User: The target is the DcrB-related protein from Serratia fonticola.

Target sequence: MYVINEGTLEMPENWQDETMNALIAQDNSGLNIVITRLTLPFATDREAFYQQTISQFRDNLKKYQENDYRVISLADEPAHLLDYRWQSPEGRIDQVAVMQIRGNQLITFTLSSSKGMSAGQKERMLAYILTFKPHAQDPITENQR

Starting binder: SLMDKLYERLDKIIESFEKDGIYITSDKKTAMISVMQQYLIVFQRMSPEEQERRIRKEAEKLLR

Predicted structure:
Amino acid sequence: MYVINEGTLEMPENWQDETMNALIAQDNSGLNIVITRLTLPFATDREAFYQQTISQFRDNLKKYQENDYRVISLADEPAHLLDYRWQSPEGRIDQVAVMQIRGNQLITFTLSSSKGMSAGQKERMLAYILTFKPHAQDPITENQR
Amino acid sequence: SLMDKLYERLDKIIESFEKDGIYITSDKKTAMISVMQQYLIVFQRMSPEEQERRIRKEAEKLLR
Repeated sequence: MYVINEGTLEMPENWQDETMNALIAQDNSGLNIVITRLTLPFATDREAFYQQTISQFRDNLKKYQENDYRVISLADEPAHLLDYRWQSPEGRIDQVAVMQIRGNQLITFTLSSSKGMSAGQKERMLAYILTFKPHAQDPITENQR
Repeated sequence: SLMDKLYERLDKIIESFEKDGIYITSDKKTAMISVMQQYLIVFQRMSPEEQERRIRKEAEKLLR
């Protein structure tokens, strides 16, 4: 059974779910939250995957400026928080990414603004992200590719 | 850089939508950029053709 915002439906076997979520503030703040899911490659060292992901940001984002990097608790498990800004082709973007590997997926909550983020905005929006409550996980699924 | 190359492709896709009268708001463009950014580790292992397909797919999700 497959669940969407509007309800549930049956799905065939061997279909890949490519869902991402984009939540856009309607108050002219420029805030959005994007939730992405990446399947880890087979036999991937989880800590290496976190560091490789972060290295891609540091290496490829124009004028990258990191404000903070820490491991935090998200749903009673470690998560990696990266607070930074960079120059996108559409202008300066301020971001806070909260990354957590669960099973065989890297789940990332990315808070972004094109209009800057105050410390208060970051704190308030991070508090919403920290309400995340995952479903029960099957440890065996982390090996699927 | 890889992100510059990915954005160049996204920009062409956005231009094609706008040429057809489909305007993409600044907020949606930022979300598209965030998605591409979060997928950098995957994109580095893709061929240019695979990258193009994935970028178009992700951009189309945000037009719905």

Model: All structures and outcomes here are computational predictions, and none has been tested by experiment.

User: What does L40S do to the binder?

Model: L40S is predicted to weaken binding. L40, in the binder's second helix, rests against Q56 on a target helix. Serine is small and polar and probably cannot cover that surface, though the variant has no reliable pose to inspect.

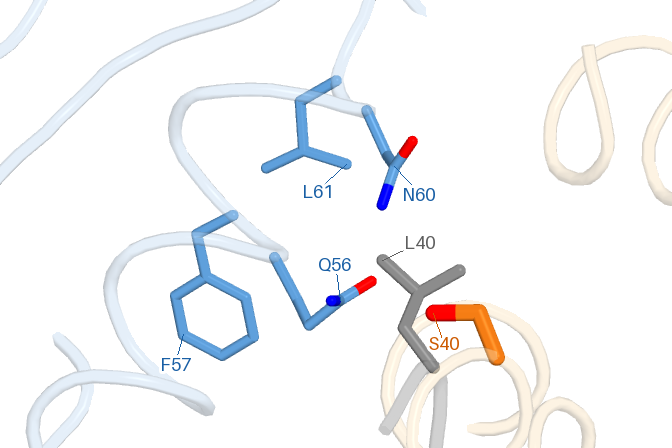
L40S near target Q56, F57, N60 and L61, with the old side chain gray, the new one orange and target residues blue. Each close-up shows one of several predicted models, with close polar atoms joined by dashes; a bond that most other predictions lack is treated as absent in the text.

User: What about Q37N/I41H?

Model: The pair scores below the incumbent, still the starting design. Binder Q37 lies against target F57 and L61 and hydrogen-bonds to Y84 and Q95, while binder I41 meets target F49 and Q52. Asparagine may be too short for those bonds, and histidine too polar beside F49. With no dependable pose, neither change can be singled out.

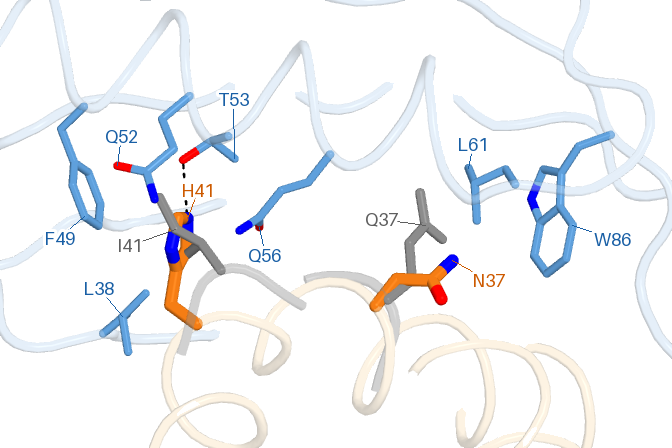
Q37N/I41H among target F49, Q52, L61 and W86.

User: How does L40F fare?

Model: L40F is predicted to be harmful. Leucine's contact with target Q56 gives way to an uncertain binding arrangement. Phenylalanine keeps the position hydrophobic, so size or shape seems to matter too.

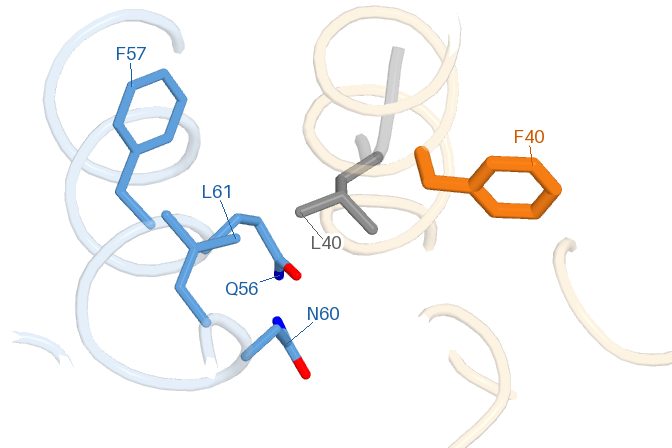
L40F beside target Q56, F57 and N60.

User: And S1D?

Model: With S1D, the modelled interface deteriorates. Serine at the binder's N-terminus hydrogen-bonds to the backbone of target N60. A negatively charged aspartate may be a poor partner there, but the complex is too uncertain to confirm this.

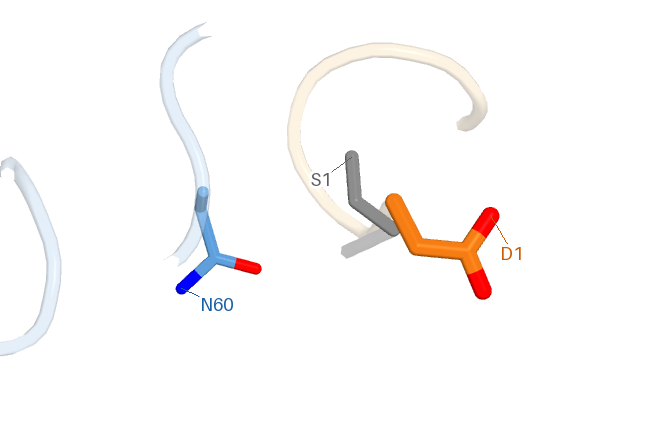
S1D next to target N60.

User: What happens with S1D/L2E?

Model: This variant is expected to be a weaker binder, with no trustworthy pose. Originally both binder residues hydrogen-bond to target N60, L2 through its own backbone at the start of the first helix. Since S1D is unfavorable alone, the pair says little about glutamate except that it offers no rescue.

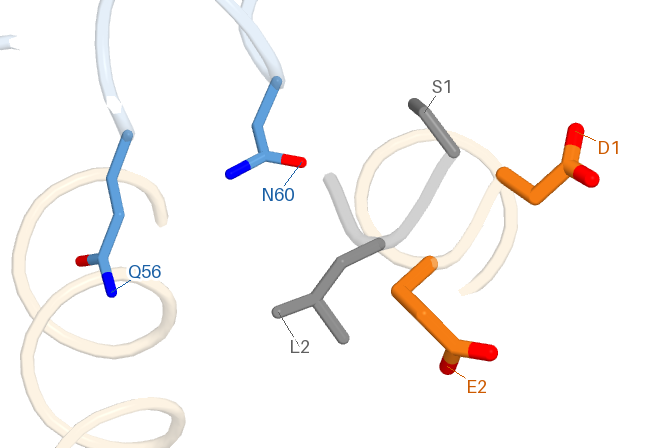
S1D/L2E near target Q56 and N60.

User: How about R45D/K61R?

Model: R45D/K61R scores below the incumbent, and its placement is unresolved. Binder R45 has no lasting target contact, whereas K61, in the third helix, touches target E18 and M20 and hydrogen-bonds to the E18 backbone. Arginine's broader tip might fit poorly, or the charge reversal at 45 might unsettle the binder.

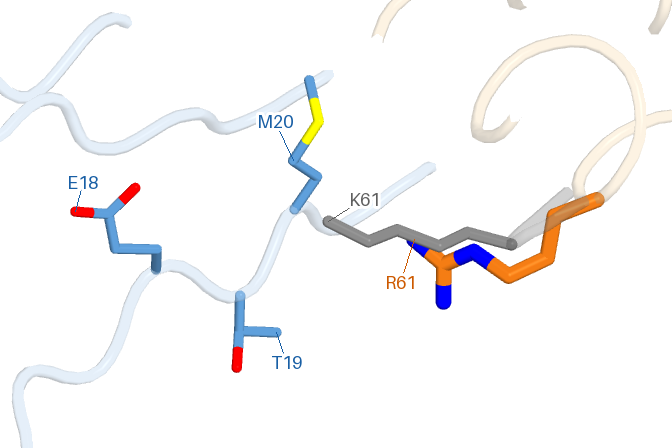
K61R beside target E18, T19 and M20.

User: What is predicted for D27E/R45L?

Model: The modelled interface deteriorates, leaving no clear pose. Binder D27 sits against I24 on a target strand, where the longer glutamate may fit less well. Both variants that remove R45 lose ground, which could mean it has an indirect role, but neither isolates it.

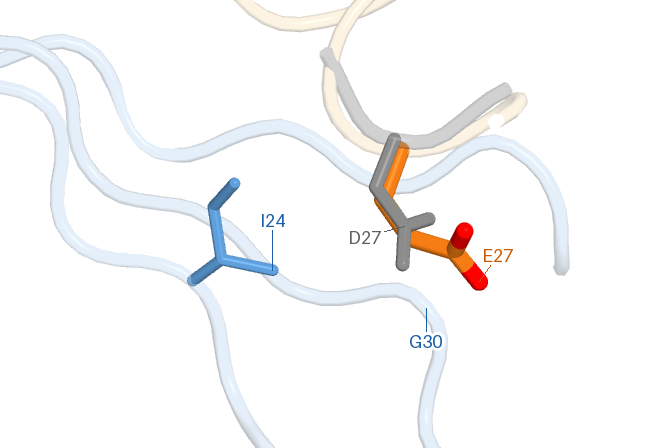
D27E near target I24 and G30.

User: What does L40I do?

Model: L40I is predicted to weaken binding, and the position against target Q56 is no longer reliably defined. Isoleucine matches leucine in size but branches closer to the backbone. With serine and phenylalanine also unfavorable, leucine's particular shape and strong helix preference may be what counts.

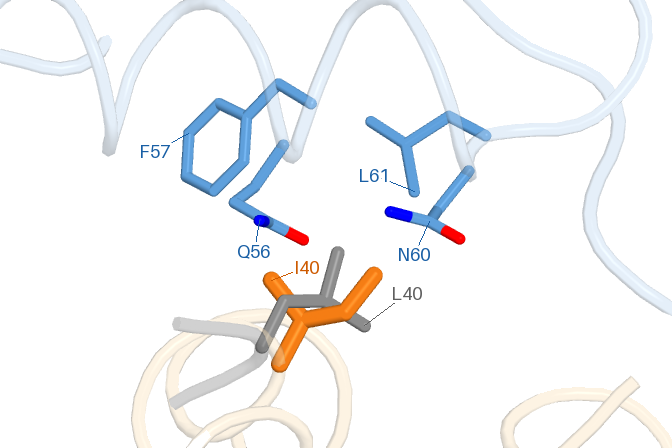
L40I beside target Q56, F57 and N60.

User: And L2Q?

Model: L2Q is predicted to be harmful, with no convincing pose. Binder L2 bonds to target N60 through its backbone, which glutamine also has, so that contact doesn't explain the result. Leucine's hydrophobic side chain may help hold the helix end in place.

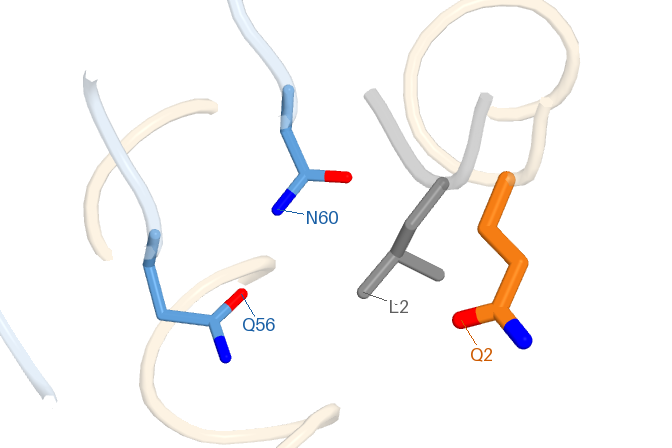
L2Q near target Q56 and N60.

User: How does A31N compare?

Model: A31N scores below the incumbent. Binder A31, in the second helix, only grazes target strand residues N32 and V34. The variant cannot be placed with certainty, but polar asparagine plausibly suits the neighborhood of V34 poorly, and it favors helices less than alanine does.

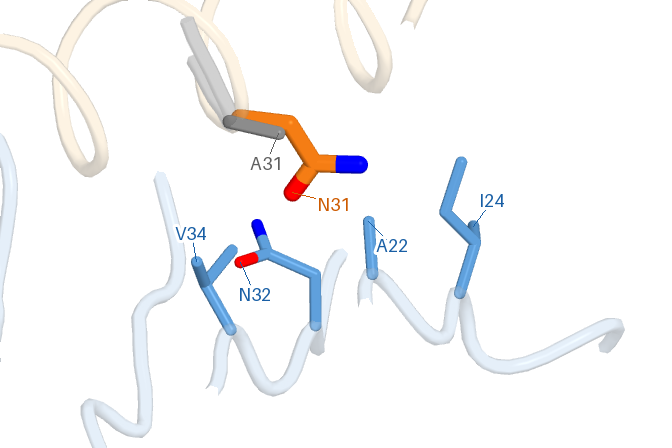
A31N facing target A22, I24, N32 and V34.

User: What about S34T?

Model: S34T is predicted to strengthen binding and becomes the incumbent. Serine in the binder's second helix only brushes target V34, Q95 and S112. Threonine settles against V34 and T110 and hydrogen-bonds to Q95, so its extra methyl probably fills space while the hydroxyl finds a partner. Elsewhere, binder I41 gains contact with target T53 and Q56, and binder D11 no longer lies near the similarly charged target E90.

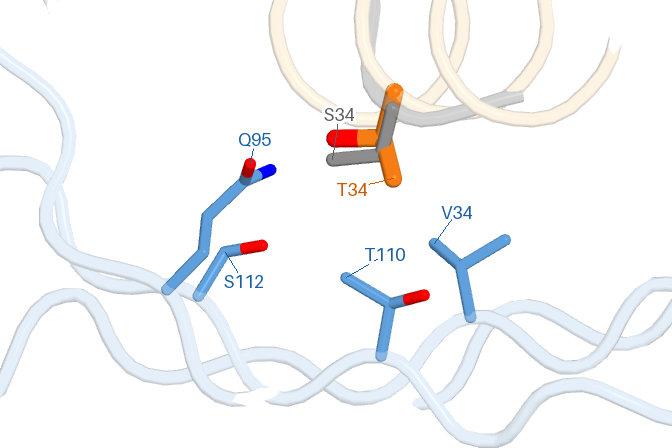
S34T among target V34, Q95, T110 and S112.

User: What does A31M/Q38M do on that background?

Model: The modelled interface improves, and both changes are carried forward. Where alanine hardly reaches the target, binder M31 spreads over A22, I24, N32 and V34. Binder M38 keeps glutamine's contacts with target T36 and F57, and exchanges a hydrogen bond to T110 for close contact with T108 and T110. Flexible, nonpolar side chains seem to suit this face of the target's sheet, although the credit cannot be divided.

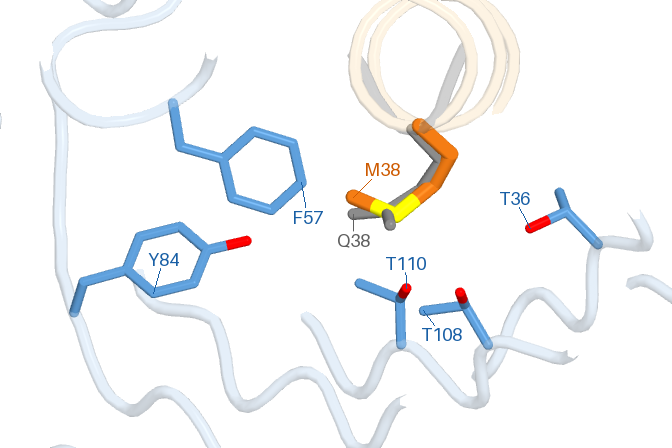
Q38M among target T36, F57, T108 and T110.

User: And T30I?

Model: T30I is predicted to be helpful and joins the incumbent. Threonine, early in the binder's second helix, skims target N32, E90 and I93, while isoleucine sits firmly against E90 and I93. Replacing the hydroxyl with a larger hydrocarbon group probably gives I93 a better hydrophobic partner.

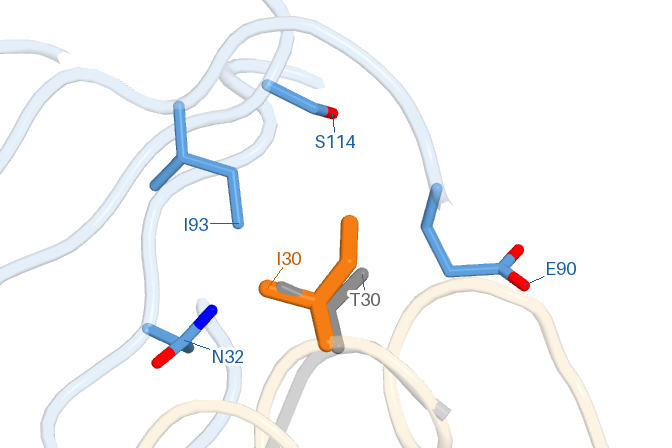
T30I near target N32, E90 and I93.

User: How does F43Y fare?

Model: F43Y is predicted to be harmless but no better, so the incumbent stays. Neither ring at this second-helix position makes steady contact with the target. Binder Y39 gains a hydrogen bond to the backbone of target R37, without an overall benefit.

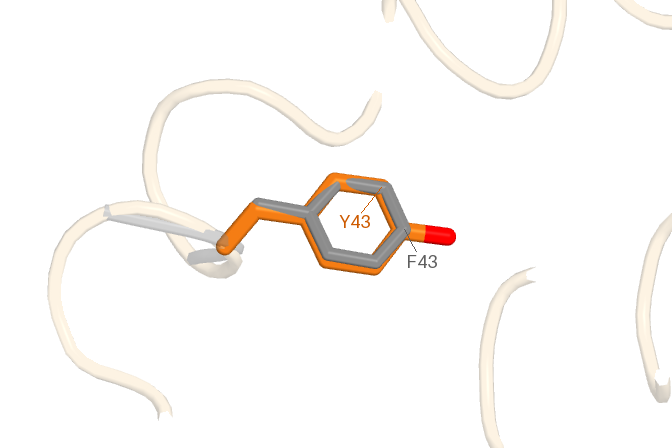
F43Y, with no target residue close enough to draw.

User: What happens with K29R?

Model: K29R scores level with the incumbent and is not kept. Binder K29 already leans on E90 in a target loop, and arginine adds a salt bridge to that contact. Water may compete for these charges, leaving little net gain.

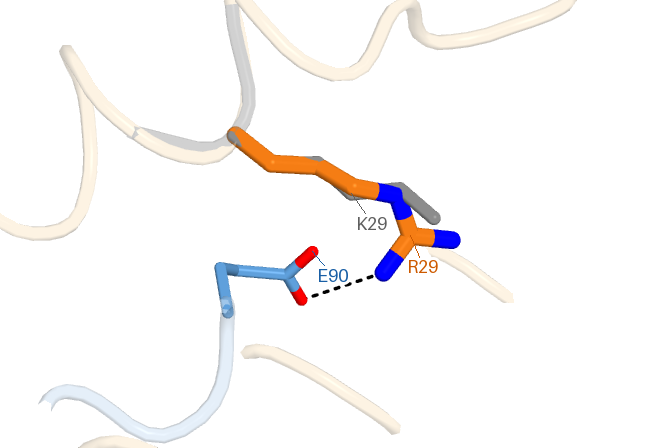
K29R beside target E90.

User: What about I30M/E58K?

Model: Predicted binding is essentially unchanged, and neither change is adopted. Binder M30 touches target E90 and I93, as isoleucine does. In the third helix, E58K replaces a like-charge encounter with target E18 by a salt bridge and adds contact with target M20. However, binder K57 loses its own bridge to E18, so the lysines may simply trade roles.

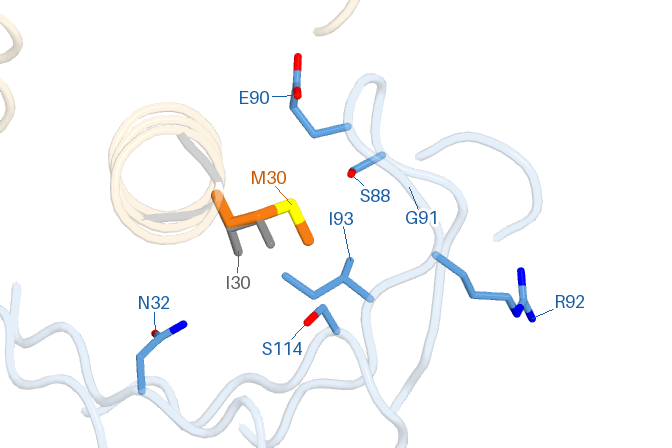
I30M near target S88, E90 and I93.

User: How does D20Q/V42E compare?

Model: It is expected to be a stronger binder and becomes the incumbent. Position 20, in the binder's first helix, has no steady target contact either way, and E42 touches target L38 as valine does. Binder Y39 gains contact with target R37 and a hydrogen bond to its backbone, but that bond also appears in variants that bring no benefit. The contacts leave the gain largely unexplained. Both new residues favor helices more than the old ones, which may contribute.

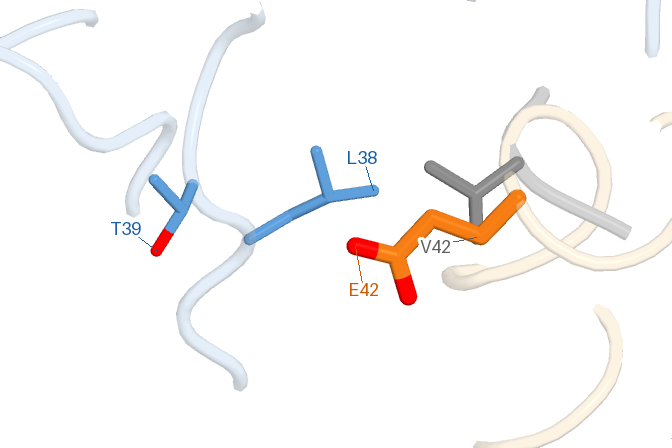
V42E beside target L38 and T39.

User: And L63I?

Model: L63I scores about the same as the incumbent and is not retained. Neither side chain in the binder's C-terminal tail engages the target consistently. Elsewhere, binder Y7 and I33 gain contact with target E90 and S88 respectively, while binder K57 lies less snugly against target E18, with no net effect predicted.

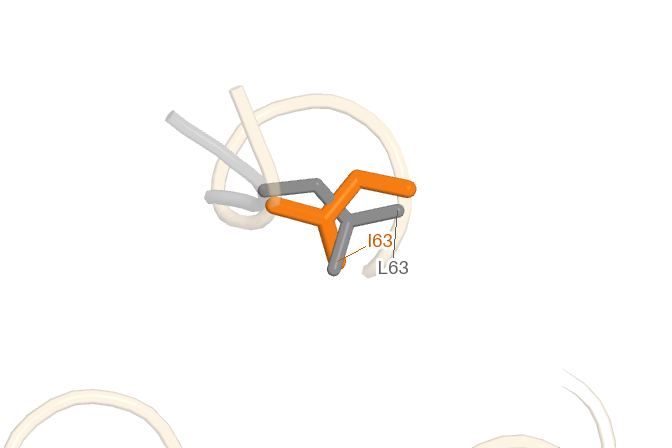
L63I, with no target residue near enough to show.

User: Which design is best overall?

Model: The one carrying D20Q/T30I/A31M/S34T/Q38M/V42E scores far above the start and has a confidently predicted interface.

Final binder: SLMDKLYERLDKIIESFEKQGIYITSDKKIMMITVMQMYLIEFQRMSPEEQERRIRKEAEKLLR

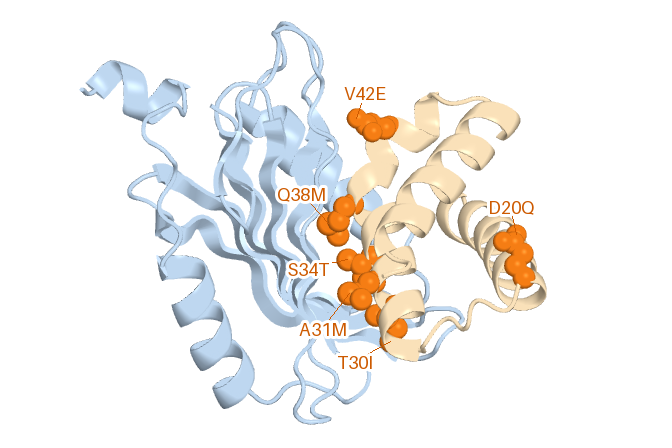
The final complex, with the target pale blue, the binder pale orange and side chains that differ from the start as orange spheres.

User: What does this target want from a binder?

Model: The predictions favor a helix that closely covers the target's sheet and neighboring helix. On the binder, that means a hydrophobic residue at 30 against target I93, methionines at 31 and 38 (tested together) over the A22/I24/V34 and T36/F57/T108/T110 patches, and threonine at 34, offering both bulk and a hydrogen bond to target Q95.

They also favor keeping binder Q37 for its bonds to target Y84 and Q95, L40 against target Q56, and I41 against target F49, though Q37 and I41 are only changed as a pair. Around this core, binder S1 and L2 hold target N60, and K57 and K61 pair with target E18.

The changes to avoid, by these predictions, are aspartate at binder position 1, glutamine at 2, asparagine at 31, and serine, phenylalanine or isoleucine at 40. New salt bridges to target E90 or E18 bring no clear modelled gain, whereas filling loose spots over the sheet does.